# Side-chain replacements in a minibinder against endophilin A2

The target is endophilin A2 (SH3 domain containing GRB2 like 1).

Target sequence: MSVAGLKKQFYKASQLVSEKVGGAEGTKLDDDFKEMEKKVDVTSKAVAEVLARTIEYLQPNPASRAKLTMLNTVSKIRGQVKNPGYPQSEGLLGECMIRHGKELGGESNFGDALLDAGESMKCLAEVKDSLDIEVKQNFIDPLQNLCDKDLKEIQLHTGPP

Starting binder: SKELIKRFIRLEFKIELLLIELVIIIARHQGEAGEKIIERALRERKRAIKRFKELMERADKLN

Structure prediction before any mutation:
């Protein structure tokens, strides 16, 4: 699901609840729900912006993000179990450094330095892959599920003519 | 209606918890540098839980 789609779902839900709360009775509870209405608007904007900036933080290159989106779409259409992902640049660099370090051999100080730096770059790539997975599993997917289920329940209870 | 208001309070609370979880995930990636950020995020989680309970109690008094 796209960032824009998620923002729209959340904003729709907040508007529906605000309409039903509007004209509230009792001044103390009315003040609490006025604050909640303001908080909903701020939260909707914050969620959308935080999500967009998190995706950019994880993959700063716009072309790589677009390619990853296309690859994920194709994998979903083909029913593949795992998204292929786009290789981390740190992993590509580390692999290159290790390959040439091995060719230079252990008698080369430069070769040893390439091996050490290359292994460090691969570790950074692995940490970054782990972060990507964790953000998807523990933030993006639960947020989507929350909006799809809790939001739909709110719409059903406000809803039908 | 009371149930609609309560459902919305729960939705807002769950979203706040997810945003706090995102901060913890990113801070964990930063290792030792993220430890104080995690501590603050846990304090904000406690505050969110308290605020949620207060709002639910007030919503329960609606007719």
């Amino acid at each position: 699901m796209s960032v824009a789609g998620l923002k729209k779902q959340f904003y729709k839900a907040s508007q529906l609840v605000s309409e039903k709360v509007g004209g509230a009775e009792g001044t103390k509870l009315d003040d609490d729900f006025k604050e909640m209405e303001k908080k909903v608007d701020v939260t909707s904007k914050a969620v959308a912006e935080v999500l967009a900036r998190t995706i950019e933080y994880l993959q700063p290159n716009p072309a790589s993000r677009a390619k990853l989106t296309m690859l994920n779409t194709v994998s979903k259409i083909r029913g593949q179990v795992k998204n292929p992902g786009y290789p981390q640049s740190e992993g590509l660099l580390g692999e290159c450094m290790i390959r040439h370090g091995k060719e230079l051999g252990g008698e080369s100080n430069f070769g040893d330095a390439l091996l050490d730096a290359g292994e460090s770059m691969k570790c950074l790539a692995e940490v970054k892959d782990s972060l990507d997975i964790e953000v998807k599993q523990n933030f993006i997917d639960p947020l989507q599920n929350l909006c799809d289920k809790d939001l739909k329940e709110i719409q059903l209870h406000t809803g039908p003519p | 209606s009371k149930e609609l208001i309560k459902r919305f309070i729960r939705l807002e609370f769950k979203i706040e918890l997810l945003l706090i979880e995102l901060v913890i995930i990113i801070a964990r990636h930063q290792g030792e540098a993220g430890e104080k950020i995690i501590e603050r995020a846990l304090r904000e989680r406690k505050r969110a839980i308290k605020r949620f309970k207060e709002l639910m109690e007030r919503a329960d008094k609606l007719n």

None of these binders has been made or assayed, so every structure and binding effect here is a prediction.

## 1. I15→W + E16→D

Each candidate is built on the template, the best design so far, initially the starting binder. On its first helix, I15 rests against target F10 and L146, and E16 forms a salt bridge with target K39. The I15→W + E16→D variant is predicted to bind worse.

W15 reaches target L6, T43, S44 and V47, D16 finds no steady partner, and binder F8 leaves target M36 and V40. The bulky indole, the shorter acid or both could be responsible. Neither is kept.

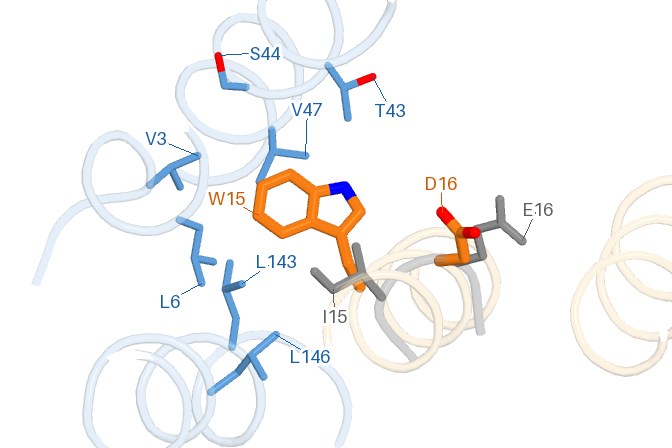
I15→W + E16→D near target L6, T43, S44 and V47, with old side chains gray, new ones orange and target residues blue. Dashes in these pictures mark polar contacts in a single prediction; the description keeps to bonds found in a majority of the models.

## 2. L62→F

Binder L62, in the C-terminal loop, touches target L29. The computed effect of L62→F is neutral for binding.

The ring keeps that contact and adds target A24, so extra hydrophobic surface here seems to buy little. The template keeps leucine.

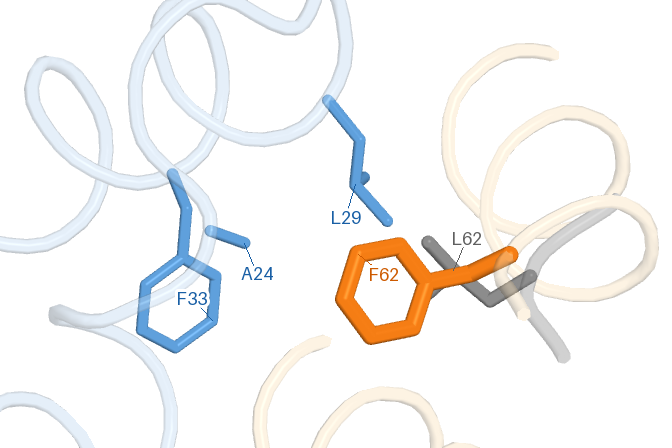
L62→F beside target A24, L29 and F33.

## 3. I15→V

This replacement trims a carbon from the binder side chain facing target F10 and L146. For modelled binding, the result is parity with the template, which stays.

V15 meets target F10 and L143 in a shifted pose. Binder L4 gains target H157, while binder R58 and L62 lose target D32 and L29. Valine probably preserves enough of isoleucine's hydrophobic character.

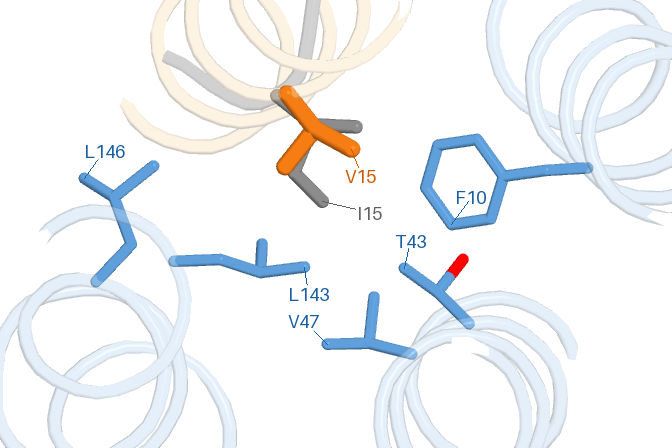
I15→V among target F10, L143 and L146.

## 4. L4→K

Binder L4, early in the first helix, lies against target K20, I154 and T158. With L4→K, the predicted grip neither tightens nor loosens.

K4 lies along target H157 and hydrogen-bonds to its backbone, while binder R7 loses that histidine. The new bond may offset the lost packing. The template is unchanged.

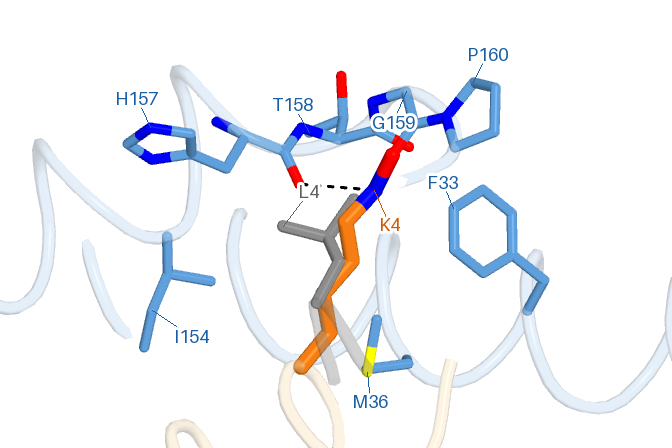
L4→K near target I154, H157 and T158.

## 5. R7→L + F8→R

In the first helix, binder R7 pairs with target E153 and touches I154 and H157, while binder F8 sits against target V17, M36 and V40. Carrying R7→L + F8→R, the binder is impaired in predicted binding.

L7 touches target E153 and H157 but cannot form a salt bridge. R8 finds one with target E37, leaving M36 and V40. The new ion pair apparently fails to repay these losses, though the replacements cannot be judged separately. Both are dropped.

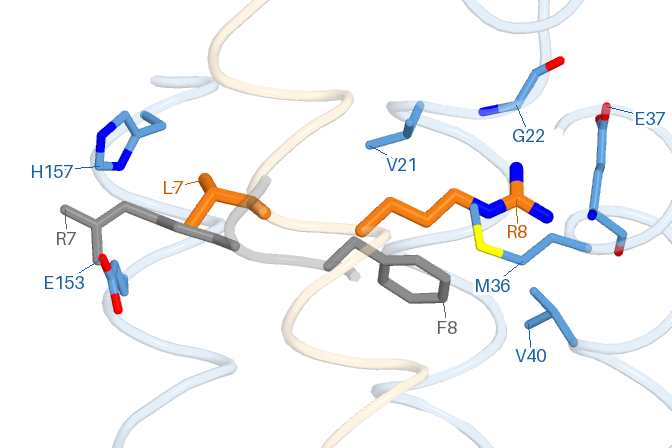
R7→L + F8→R with target M36, E37, V40, E153 and H157.

## 6. K14→M + R28→I

Both first-helix residues form salt bridges: K14 with target D150, while also touching L146, and R28 with target E134. The K14→M + R28→I variant is expected to bind far worse, and is discarded.

The complex cannot be modelled reliably, so there are no new contacts to read. Plausibly, these charges help align the helix along the target's acidic residues, which hydrophobic side chains cannot do.

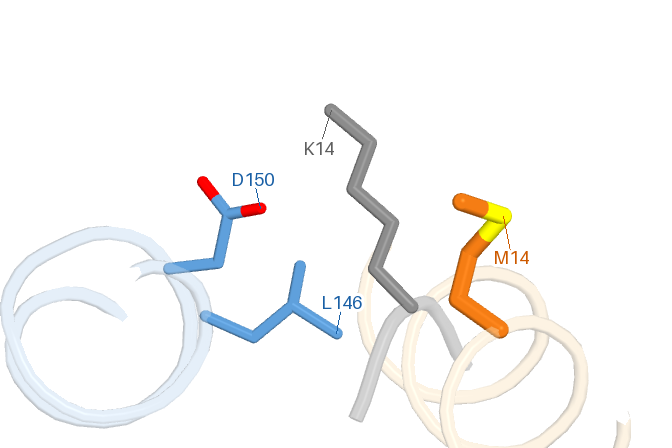
The site of K14→M, with target L146 and D150.

## 7. I15→A + L19→V

Midway along the first helix, I15 contacts target F10 and L146, and binder L19 contacts target V47 and F139. The predicted effect of I15→A + L19→V is neutral.

A15 only grazes target L143 and L146, and V19 only grazes target F139. The pose shifts, perhaps compensating for the lost bulk. Neither position seems to need its full size, but the template retains both original residues.

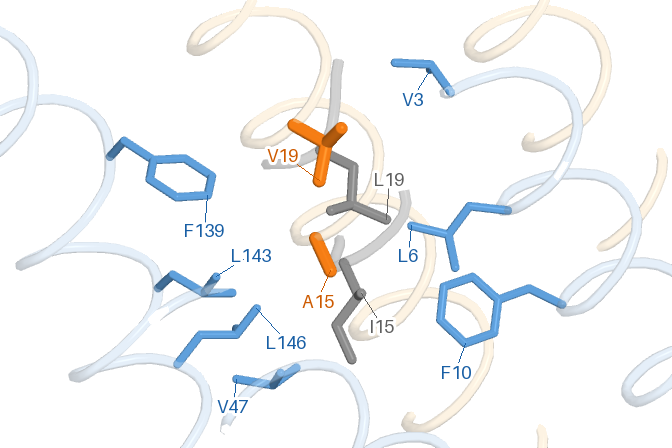
I15→A + L19→V near target F10, V47, F139, L143 and L146.

## 8. E12→K

This reverses the charge of binder E12, a first-helix residue lying against target K39. In computed binding, the result is a loss relative to the template.

K12 makes only glancing contact with target K39 and V40. Repulsion between the lysines is the likely cause, and glutamate stays.

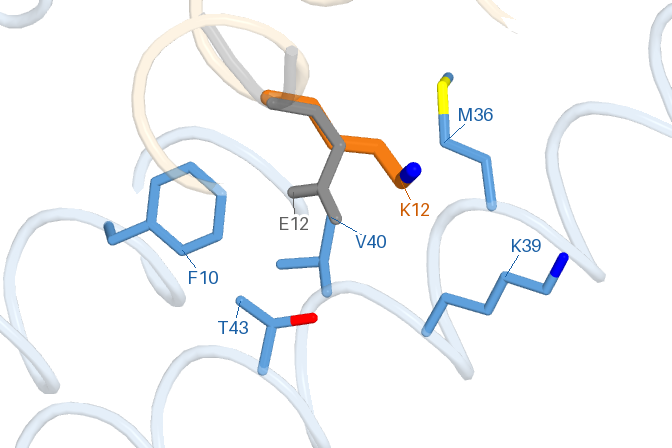
E12→K beside target K39 and V40.

## 9. H29→Y + R58→Q

Binder H29, ending the first helix, touches target L131. R58, on the second helix, pairs with target D32 but lies near the like-charged target K28. With H29→Y + R58→Q, the modelled grip is about the same.

Y29 spreads over target V127, S130 and L131, hydrogen-bonding to E134 and the L131 backbone. Q58 touches target K28 and hydrogen-bonds to D32. A gain at one site might cancel a loss at the other, or both may be neutral. Neither is adopted here.

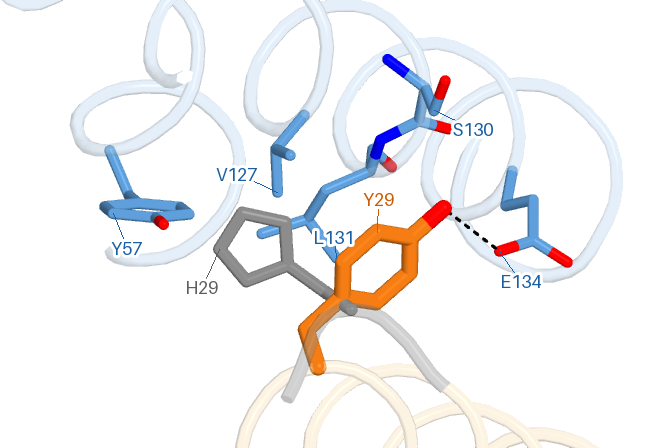
H29→Y with target V127, S130, L131 and E134.

## 10. E21→N

Binder E21, on the first helix, only brushes target N138. The E21→N variant is predicted to bind worse, so the template stands.

N21 has no persistent target contact. So small a change in contacts does not explain the loss; asparagine's poor helix propensity or its lack of charge might.

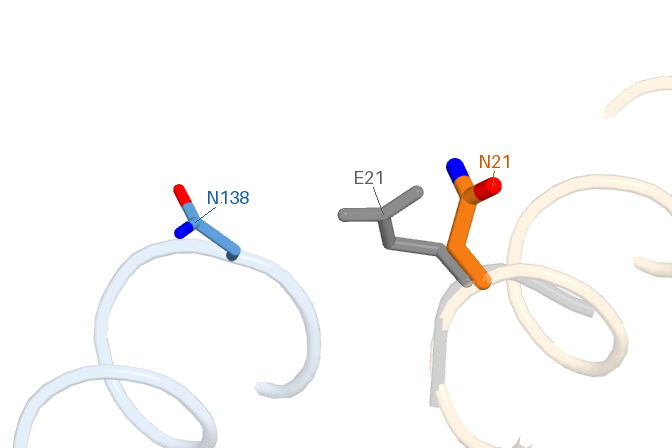
E21→N near target N138.

## 11. L11→F + L22→V

On the first helix, L11 meets target L146 and I154, and binder L22 meets target V135 and F139. The effect of L11→F + L22→V is computed to be neutral.

F11 keeps target L146 and trades I154 for S14, V17 and V40. V22 keeps target F139 and trades V135 for V50. This looks like an even exchange of largely hydrophobic contacts, and the leucines stay.

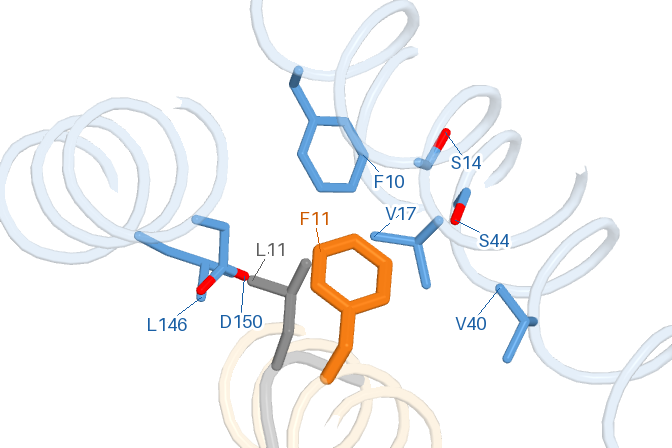
L11→F among target S14, V17, V40 and L146.

## 12. L4→F + I25→H

Binder L4 touches target K20, I154 and T158, while I25, toward the other end of the same helix, leans on target E134. For L4→F + I25→H, predicted binding falls below the template's, and neither is kept.

F4 moves to target F10, A13 and M36, and H25 hydrogen-bonds to target E134 and N138. Binder R28 and R58 lose their salt bridges, which may outweigh the new bonds. Either replacement could be responsible.

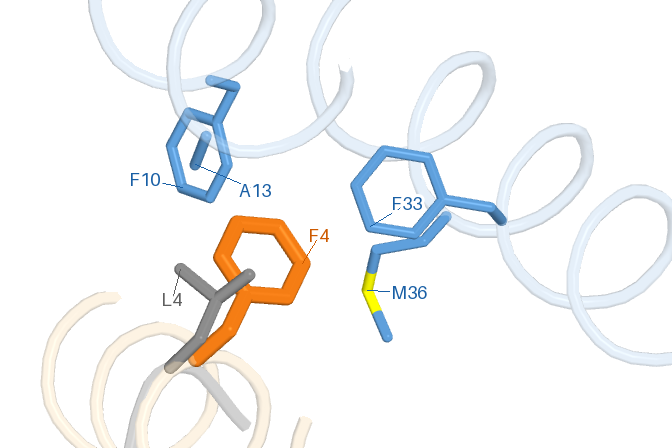
L4→F near target F10, A13 and M36, with the old binder laid onto the new pose.

## 13. I26→V

Binder I26, late in the first helix, scarcely reaches target L131. The predicted grip of the I26→V variant is no tighter or looser.

V26 settles against target Y57, suggesting that either branched hydrophobe serves here. Isoleucine remains.

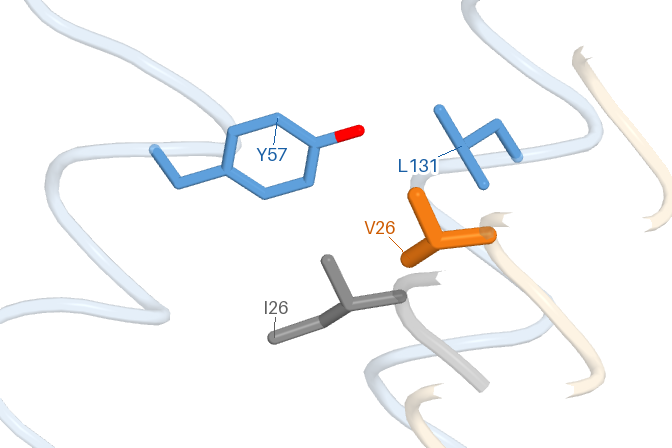
I26→V with target Y57 and L131.

## 14. I25→N

Binder I25, which leans on target E134, is now replaced alone. Carrying I25→N, the binder is weaker than the template in computed binding.

N25 only skims target L131, E134 and N138. Together with the histidine candidate, this suggests that nonpolar packing suits the position better than a polar group does. Isoleucine is retained.

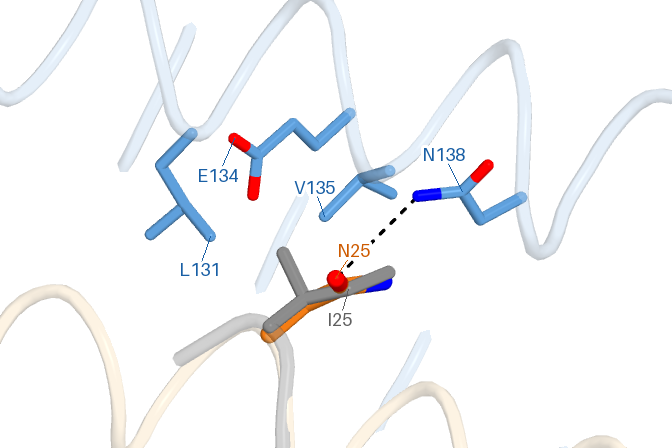
I25→N near target L131, E134, V135 and N138.

## 15. E21→R

This swaps the binder glutamate that brushes target N138 for a longer, positive side chain. The E21→R variant is predicted to bind better and becomes the template.

R21 lies against target N138, and the pose shifts. Binder L4 gains target M36 and H157, while binder I5, R7 and R28 lose their contacts with target F33, H157 and E134, respectively, the last a salt bridge. Arginine's reach probably helps, and unlike asparagine it is comfortable in a helix.

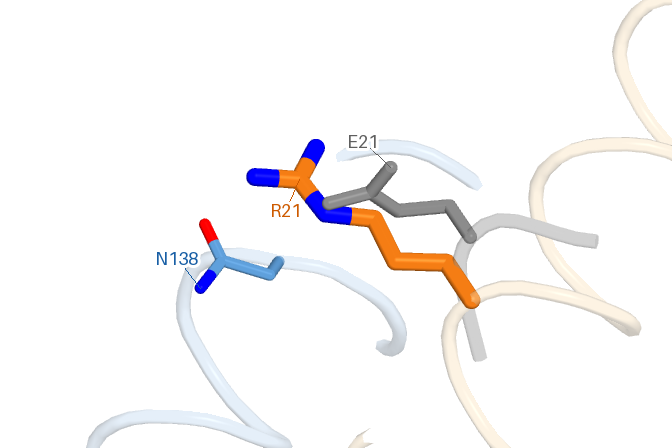
E21→R beside target N138.

## 16. H29→Y + L55→S

In this template, H29 touches target L131, and binder L55, on the second helix, makes marginal contact with target S14 and V21. The predicted effect of H29→Y + L55→S is favorable, and both join R21 in the template.

Y29 covers target V127, S130, L131 and E134, hydrogen-bonding to E134, while S55 has no steady partner. In another shift of pose, binder I5 meets target D32 and F33, and binder R28 recovers its salt bridge. The tyrosine is the tempting explanation, but it brought no net gain in candidate 9, so S55, R21 or keeping R58 may matter too.

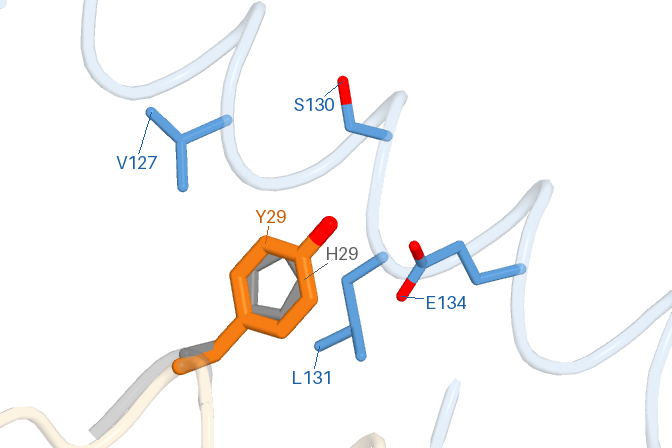
H29→Y against target V127, S130, L131 and E134.

## 17. R21→L

Leucine replaces the binder arginine lying against target N138. In modelled binding, the result is a large loss relative to the template, so arginine stays.

No trustworthy pose emerges to explain it. Since glutamate also outperforms asparagine, this position may prefer a long, charged side chain.

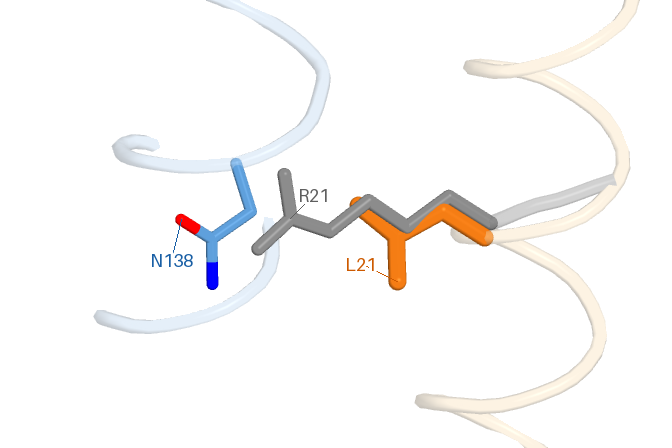
The site of R21→L, with target N138.

## 18. L4→G

Binder L4 now nestles among target F33, M36, I154 and H157. With L4→G, the predicted grip loosens sharply, and leucine is kept.

G4 makes no lasting contact, binder I5 loses target D32 and F33, and binder F8 loses target I154. Glycine probably both empties the site and frays the helix. Lysine, tolerated in the earlier template, at least supplies an aliphatic stem and supports a helix.

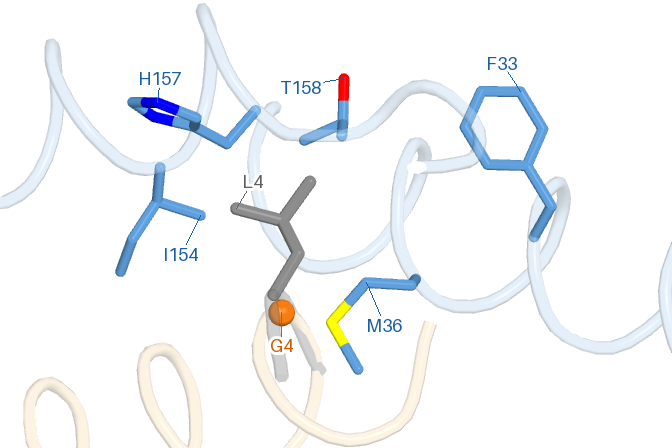
L4→G among target F33, M36, I154 and H157.

## 19. L18→A + Y29→L

Binder L18, midway along the first helix, fits against target F139, P142 and L143, while Y29 covers target V127, S130, L131 and E134. Carrying L18→A + Y29→L, the binder is severely impaired in predicted binding, and the template stands.

A18 retains only target F139, and binder L29 only target L131, without the hydrogen bond to E134. Binder R58 also loses its salt bridge. Thinner packing is the likely cause, though each site's share is unknown.

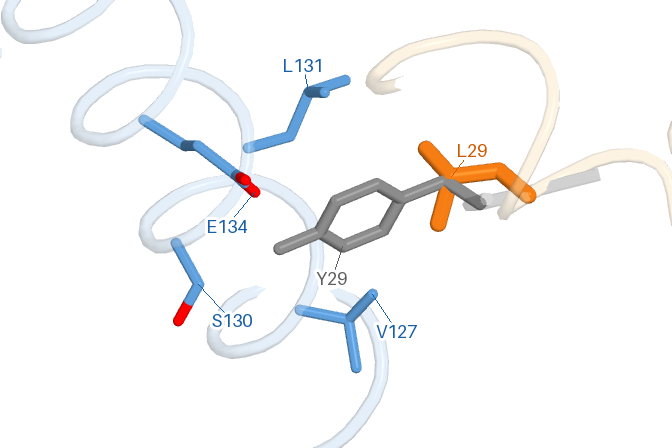
Y29→L with target V127, S130, L131 and E134.

## What the predictions favor

The best design carries E21→R + H29→Y + L55→S and is predicted to bind far better than the starting binder, with a confidently modelled interface.

Final binder: SKELIKRFIRLEFKIELLLIRLVIIIARYQGEAGEKIIERALRERKRAIKRFKESMERADKLN

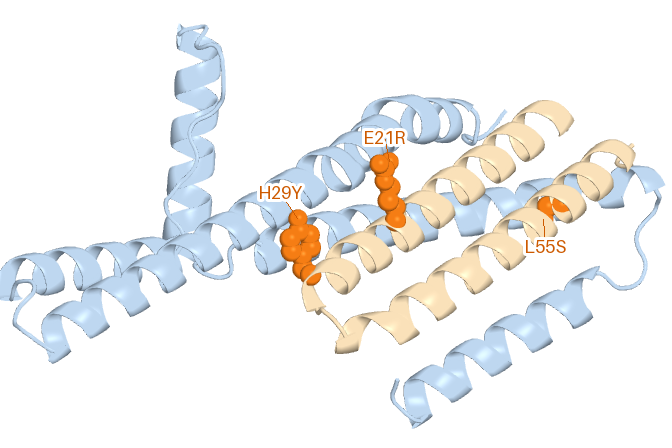
The final complex, with the target pale blue, the binder pale orange and side chains that differ from the start as orange spheres.

The predictions favor a long helix with a hydrophobic stripe. Binder L4, I5, F8 and L11 cover target F33, M36, V40, L146 and I154, and binder L18 and L22 flank target F139. Positions 15, 19, 22 and 26 accept smaller nonpolar residues in the combinations tried, without benefit.

Around that stripe, the favored design places basic residues opposite target acids: binder R7, K14, R28 and R58 pair with target E153, D150, E134 and D32. Near target K39, binder position 12 does better as glutamate than as lysine. Arginine at 21, against target N138, is the only replacement that improves predicted binding on its own. Isoleucine suits 25, and tyrosine at 29 is favored in company with R21 and S55.

The predictions argue against glycine at 4, lysine at 12, asparagine or leucine at 21, and asparagine at 25. Paired replacements also caution, less specifically, against tryptophan at 15, arginine at 8, shrinking 18 and 29 together, and exchanging the salt-bridging residues for hydrophobes.